# Nanobody substitutions against an FMN flavoprotein from Mycobacteriales

Target flavoprotein: MTDLKMTAAERTEFLGDNHVAIIAIERTDKPPLAVPIWYRLDEAGDIEIWTELGSLKERCIRASGRFSLAVQQETTPYRYVSVGGPASIRESATSADVLPIVRRYVSDDEMDDYLAENYTDKAVLITMRPEVWNSADYSKE

Starting nanobody binder (each chain numbered sequentially): QLQLVESGGGLVQAGGSMRLSCAASRNFQYYAMGWHRQAPGKQRELVAKILGGWIDYADSVKGRFTISRDNTKNTVYLQMNSLKVEDTAVYYCAAEPIPVSRGYWGQGTQVTVSS

This is the structural model for those sequences.
């Protein structure tokens, strides 16, 4: 039986690749909120995301205190990482705070226009400490 | 700054078809694009949303409406088939950046379905 699990180093490398994630946030008496999101790993190995104060994502994370992130490779060989843990919210995030997340997805030549259009003083930076992991790398079959 | 202009609305008989178009003033590759509608006296509701291969439809339109996008033309389409009087509304194009929930909206185009 081939063990498909990723090592800690392999998970870090996979999450460092440019993927759009699905964030999953529990809700009382409703299915979890599950929507696309941009993320990065910070220097401490924590997951950072950007959203806005008052958004459904922000309100659900504030209520539950945690979230999970799922990241996958959609071409063969299939790979995925799921990671979850407690989250903290920092209000009034600056454009400099969100830039490391945005640069993973938006090209340098479009960055100024993107931030001018979409960044506001309602920005929230949310940091999740990874505690629960699931992974598979089907190249190990 | 990002401007969205809807077109293709008008009058159509029940059971008919219509295609709406939404032209964006620039590249929208980093945005979830969608259509919403607002019937008289009702709240604006999601009709369809598209981001890459991810598509979401309101239950009331599944199987009848199809959303698509052409990134090279900066255009989003809504193909509406088997139209019902209940589909009568102003239809708005929307662009939502992935990190944030704030949308950019077009001016709307009226769709009227007569019995």
């Amino acid at each position: 039986m081939t063990d498909l699990k990723m090592t800690a180093a392999e998970r870090t490398e996979f999450l460092g690749d440019n993927h759009v994630a699905i964030i999953a946030i529990e809700r009382t008496d409703k299915p979890p909120l599950a929507v696309p999101i941009w993320y990065r790993l910070d220097e401490a190995g924590d997951i950072e995301i950007w959203t806005e104060l008052g958004s459904l994502k922000e309100r659900c994370i504030r209520a539950s205190g945690r979230f999970s992130l799922a990241v996958q490779q959609e071409t063969t060989p299939y790979r995925y990482v799921s990671v979850g843990g407690p989250a903290s919210i920092r209000e009034s995030a600056t454009s400099a705070d969100v830039l490391p997340i945005v640069r993973r997805y938006v090209s340098d030549d479009e960055m100024d226009d993107y931030l001018a259009e979409n960044y506001t003083d309602k920005a929230v930076l949310i940091t999740m400490r990874p505690e629960v992991w699931n992974s598979a790398d089907y190249s190990k079959e | 700054q990002l401007q969205l202009v809807e077109s293709g609305g008008g009058l159509v008989q029940a059971g008919g078809s219509m295609r709406l178009s939404c032209a964006a003033s620039r590249n929208f590759q980093y945005y979830a694009m969608g259509w919403h509608r607002q019937a008289p006296g009702k709240q604006r509701e999601l009709v369809a949303k598209i981001l890459g291969g991810w598509i979401d439809y309101a239950d009331s339109v599944k199987g009848r409406f199809t959303i698509s996008r052409d990134n090279t033309k900066n255009t989003v389409y809504l193909q509406m088939n088997s139209l019902k009087v209940e589909d009568t509304a102003v239809y708005y194009c929307a662009a939502e950046p992935i990190p944030v929930s704030r949308g950019y909206w077009g001016q709307g185009t009226q769709v009227t379905v007569s019995s």

All structures and binding effects here are inferred by computation rather than observed.

## CDR3 and the neighboring CDR1 residues

The first candidate combines p.Tyr31Leu and p.Arg102His. Binder Tyr31 rests on target Tyr114 and hydrogen-bonds to Asn118, while binder Arg102 forms a salt bridge with target Glu52. Calculations indicate that the pair strongly disfavors complex formation. No reliable pose emerges, though shorter side chains may be unable to span these contacts. The starting design remains the parent sequence.

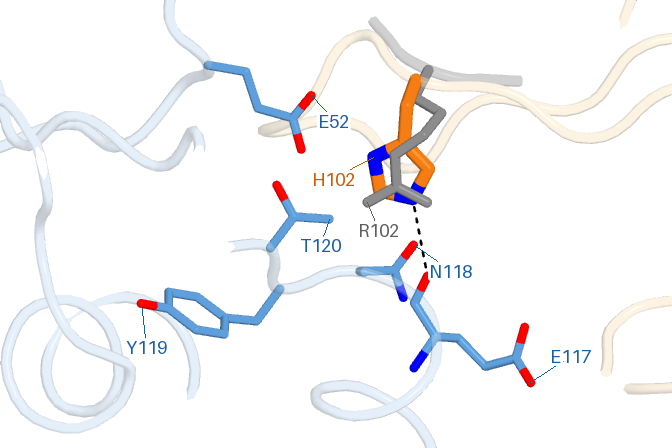
The p.Arg102His site, with the old side chain gray, the new one orange, and target residues including Glu52, Glu117 and Asn118 blue. Throughout, dashed lines are the polar contacts of just the one model drawn; the description keeps to bonds found in a majority of the models.

Next, p.Pro97Asn and p.Val100Thr replace a proline lying against target Asn118 and a valine against target Trp50 and Glu52. Should the binder carry both, its predicted affinity rises sharply. Binder Asn97 adds a hydrogen bond to target Tyr114, and binder Thr100 also reaches target Thr51. Small polar groups probably suit this partly polar surface. Both enter the parent sequence.

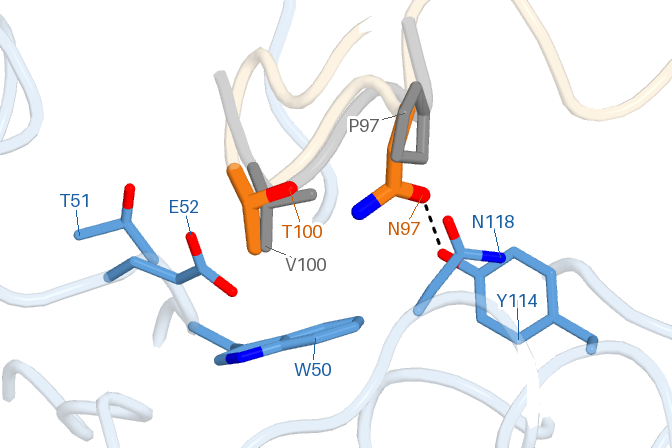
p.Val100Thr and p.Pro97Asn with target Trp50, Thr51, Glu52, Tyr114 and Asn118.

The substitution p.Met33Val changes a CDR1 residue with no stable target contact, while p.Asn97Pro removes the asparagine bonded to target Tyr114. Bearing both, the binder is predicted to bind far less strongly. That hydrogen bond disappears, as does one from binder Ser101 to target Lys57. These losses may explain the drop, although neither substitution is tested alone.

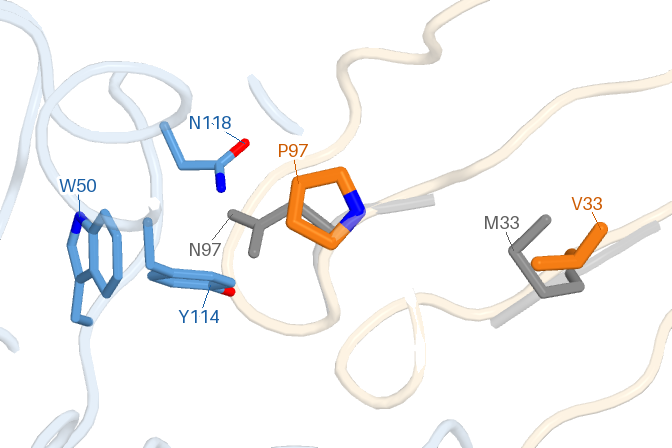
p.Asn97Pro and p.Met33Val with target Trp50, Tyr114 and Asn118.

## The CDR3 tip

Another candidate carries p.Asn27Glu, p.Pro99Ser and p.Thr100His. In CDR1, Asn27 hydrogen-bonds to target Glu110. Binder Pro99 sits against target Trp38 and Trp50, and binder Thr100 against target Trp50 through Glu52. By calculation, the trio heavily disfavors complex formation. The pose is uncertain, but charge repulsion from target Glu110 and loss of proline packing are plausible causes.

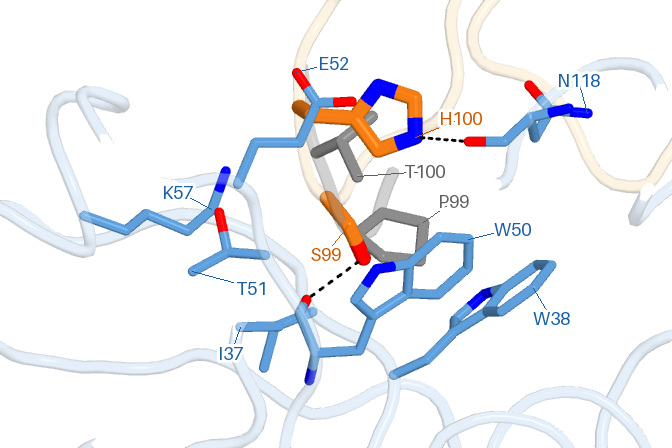
p.Thr100His and p.Pro99Ser with target Trp38, Trp50, Thr51 and Glu52.

The substitutions p.Pro99His, p.Thr100Arg and p.Ser101Gly alter the same two tip residues and the serine bonded to target Lys57. With these in place, modelled affinity falls steeply. Binder His99 still meets both target tryptophans, but Arg100 only grazes the target and Gly101 makes no lasting contact. Arginine may be unwelcome beside positively charged target Lys57, and glycine may loosen the loop.

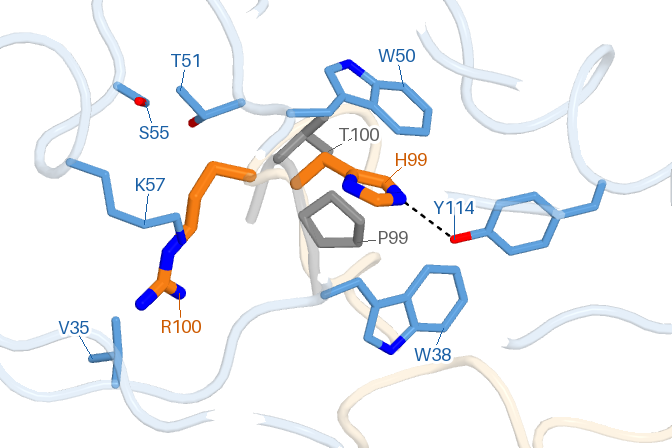
p.Pro99His and p.Thr100Arg with target Trp38, Trp50, Lys57 and Tyr114.

## The binder's tyrosines and their surroundings

The next candidate makes p.Tyr31Val, p.Ser101Trp and p.Tyr104Gln. Both tyrosines hydrogen-bond to target Glu117 and Asn118, and the serine to target Lys57. So substituted, the binder is expected to bind much more weakly. It cannot be placed reliably, perhaps because two rings leave the target helix while a bulky one crowds CDR3.

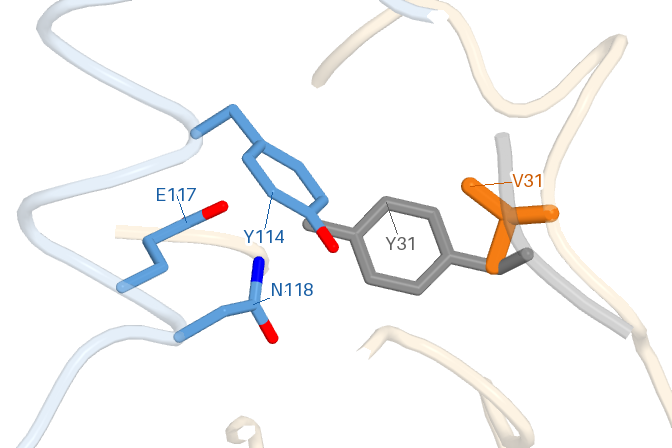
p.Tyr31Val laid onto the parent's pose, with target Tyr114, Glu117 and Asn118.

The pair p.Tyr30Phe and p.Pro99Gln changes the proline on the target tryptophans and a CDR1 tyrosine that touches target Trp38, Tyr105 and Val106 and hydrogen-bonds to Ser107 and Glu110. Calculations show the pair disfavoring complex formation. Lacking a hydroxyl, binder Phe30 loses those hydrogen bonds. Binder Gln99 keeps the tryptophan contacts and bonds to the target Trp38 backbone, but may brace the loop less well than proline.

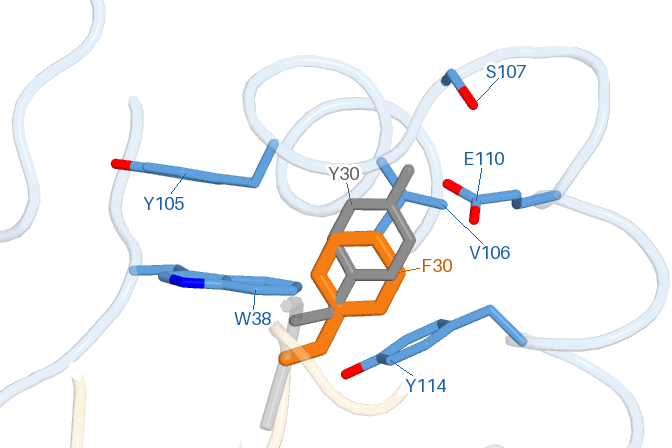
p.Tyr30Phe with target Trp38, Tyr105, Ser107 and Glu110.

A broader candidate joins p.Arg26Lys, p.Tyr30Lys, p.Tyr31Leu and p.Asn97Gln. In CDR1, Arg26 forms salt bridges with target Asp113 and Glu117, while the other three together cover target Trp38, Tyr114 and Asn118. Should the binder carry all four, its computed affinity drops greatly. No dependable pose results. Removing both CDR1 rings may sacrifice too much packing.

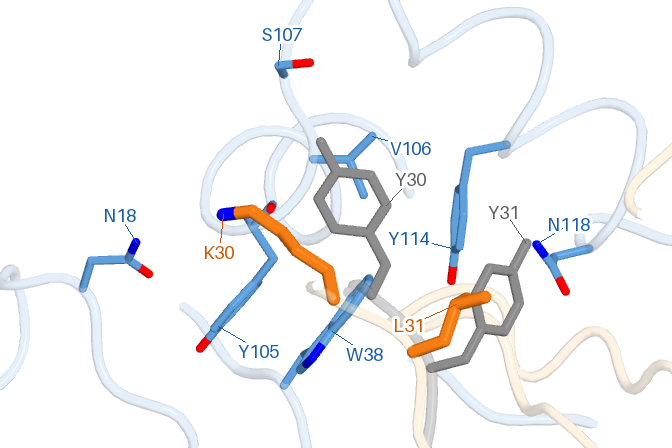
p.Tyr30Lys and p.Tyr31Leu laid onto the parent's pose, with target Trp38, Tyr105, Tyr114 and Asn118.

With p.Tyr31His, p.Leu51Asp and p.Pro99Gln, each CDR changes, at residues touching target Tyr114, Pro36 and the tryptophans, respectively. Bearing these, the binder is predicted to bind far less strongly. Its placement is unresolved, but setting a charged aspartate against nonpolar target Pro36 could be one cost.

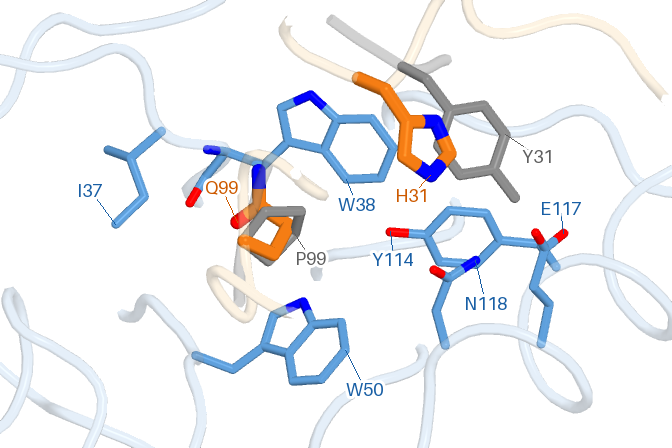
p.Pro99Gln and p.Tyr31His with target Trp38, Trp50, Tyr114 and Asn118.

Next, p.Tyr30Gln and p.Arg102His replace the tyrosine bonded to target Ser107 and Glu110 and the arginine paired with target Glu52. Calculations indicate that the pair is roughly neutral toward complex formation, and the parent sequence stays. Binder Gln30 lies against target Trp38, Val106 and Tyr114, and binder His102 hydrogen-bonds to target Glu52. These contacts seem to compensate, which casts suspicion on p.Tyr31Leu in the first candidate.

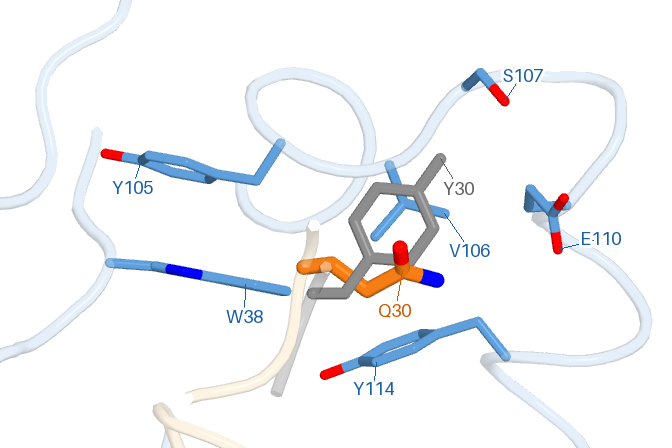
p.Tyr30Gln with target Trp38, Val106, Glu110 and Tyr114.

The substitutions p.Arg26Lys, p.Asn27Thr and p.Tyr104Ala affect residues bonded along the target helix, at Glu110, Asp113, Glu117 and Asn118. With all three, predicted affinity holds about steady, and none is kept. Binder Lys26 retains the salt bridge to target Glu117, while the threonine only brushes target Glu110 and the alanine loses contact. A new bond from binder Gln29 to target Glu110 may offset the losses.

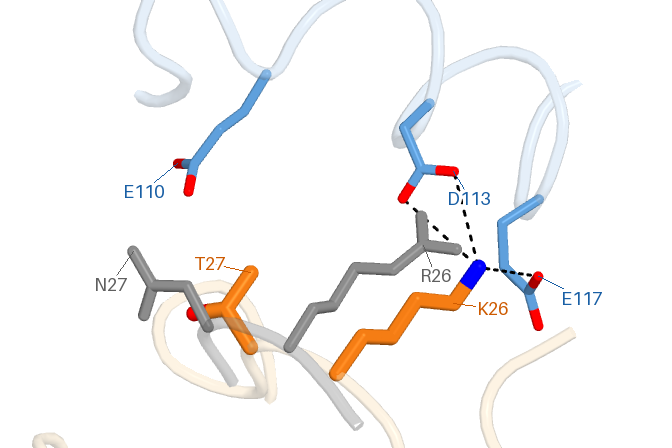
p.Arg26Lys and p.Asn27Thr with target Glu110, Asp113 and Glu117.

Both p.Tyr30Arg and p.Pro99Leu replace rings that lean on target Trp38. Carrying them, the binder is expected to bind much more weakly. With no trustworthy pose, the cause is unclear, though leucine may lack the backbone constraint that proline supplies.

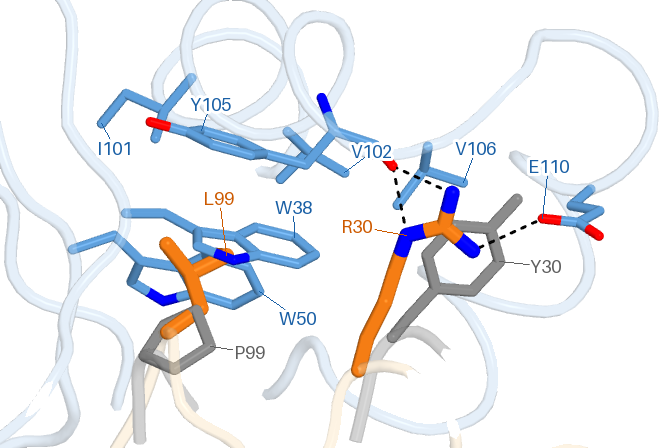
p.Pro99Leu and p.Tyr30Arg with target Trp38, Trp50, Tyr105 and Glu110.

## The interface rim and the flanks of CDR3

Another candidate brings p.Ala32Ile, p.Met33Val, p.Trp54Ser and p.Arg102Lys. The first three sites, in CDR1 and CDR2, lack stable target contacts, and the arginine pairs with target Glu52. By calculation, the set favors complex formation, and all four join the parent sequence. Binder Lys102 trades the salt bridge for a hydrogen bond to the target Glu117 backbone, and binder Ile32 lightly touches target Pro36. These contacts do not clearly explain the gain.

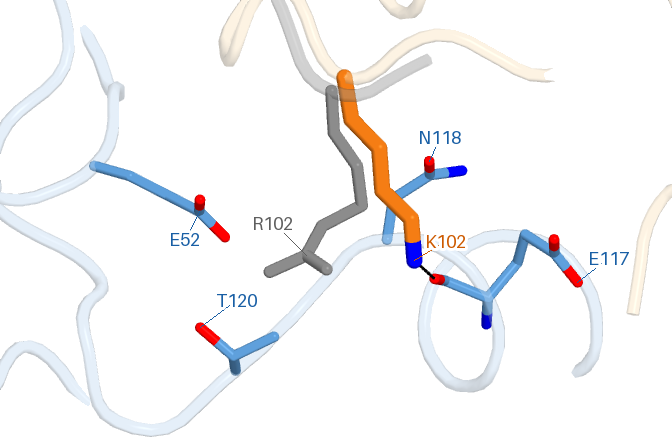
p.Arg102Lys with target Glu52, Glu117, Asn118 and Thr120.

Then come p.Gln29Glu, p.Ser101Asp and p.Gly103Val. The glutamine skims target Glu110, the serine hydrogen-bonds to target Lys57, and the glycine has no lasting contact. Should the binder carry these, its predicted affinity rises, and this becomes the parent sequence. Binder Asp101 forms a salt bridge with target Lys57, while the other two stay off the target. Charge pairing is a likely contributor, though it is not isolated.

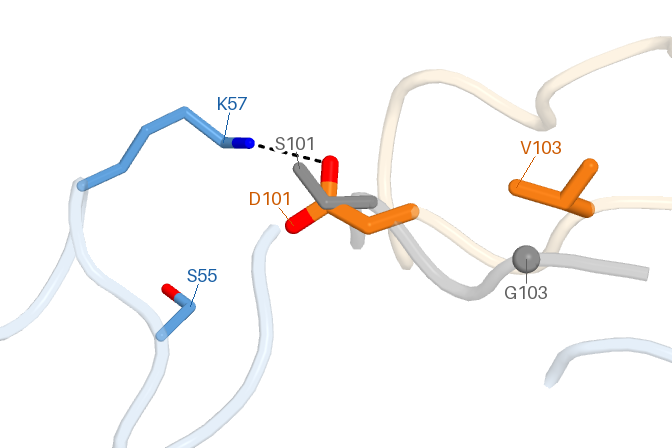
p.Ser101Asp and p.Gly103Val with target Ser55 and Lys57.

The substitutions p.Ile55Thr, p.Asn97Asp and p.Lys102Arg change a noncontacting CDR2 residue, the asparagine now bonded to target Tyr114 and Asn118, and the lysine bonded to target Glu117. Bearing them, the binder binds with about the same modelled strength, so they are not retained. Binder Asp97 keeps the bond to target Tyr114, and binder Arg102 regains the bridge to target Glu52, suggesting that both sites accept close chemical relatives.

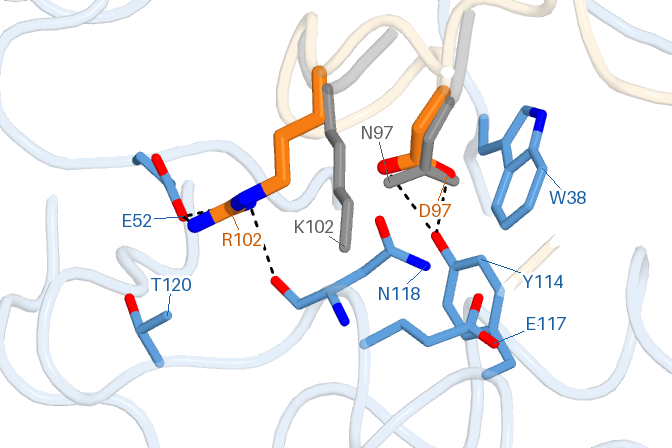
p.Asn97Asp and p.Lys102Arg with target Glu52, Tyr114, Glu117 and Asn118.

## The whole interface

The best design, predicted to bind far better than the start, carries p.Gln29Glu, p.Ala32Ile, p.Met33Val, p.Trp54Ser, p.Pro97Asn, p.Val100Thr, p.Ser101Asp, p.Arg102Lys and p.Gly103Val.

Its sequence: QLQLVESGGGLVQAGGSMRLSCAASRNFEYYIVGWHRQAPGKQRELVAKILGGSIDYADSVKGRFTISRDNTKNTVYLQMNSLKVEDTAVYYCAAENIPTDKVYWGQGTQVTVSS

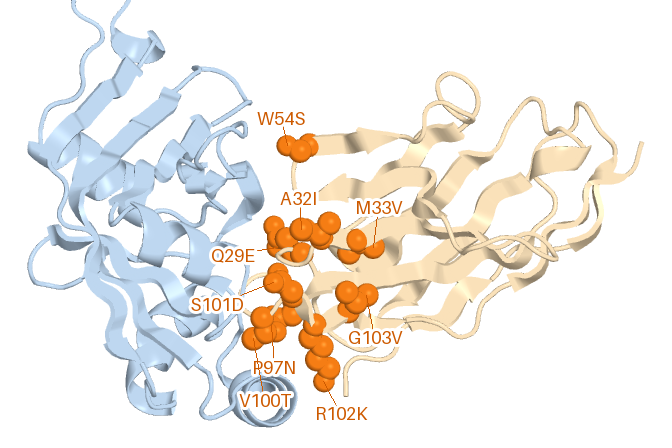
The final complex, with the target pale blue, the binder pale orange and side chains that differ from the start as orange spheres.

The predictions favor a CDR3 that lays Ile98 and Pro99 on the nonpolar patch formed by target Pro36, Ile37, Trp38 and Trp50. Around it, they favor a short hydrogen-bonding side chain at binder position 97 facing target Tyr114, a compact threonine at 100, and an acid at 101 opposite target Lys57. Binder position 102 accepts lysine, arginine or histidine. Elsewhere in the binder, the preferred designs keep Tyr31, a nonpolar Leu51, tyrosine or glutamine at 30, and a positive charge at 26 for target Glu117.

Every candidate replacing binder Pro99 or Tyr31 is predicted to bind less well, although Tyr31 has no steady target contact in the final model. The predictions also discourage large side chains at binder position 100 and positive charges at 30. Because substitutions always come in groups, each of these preferences is an inference.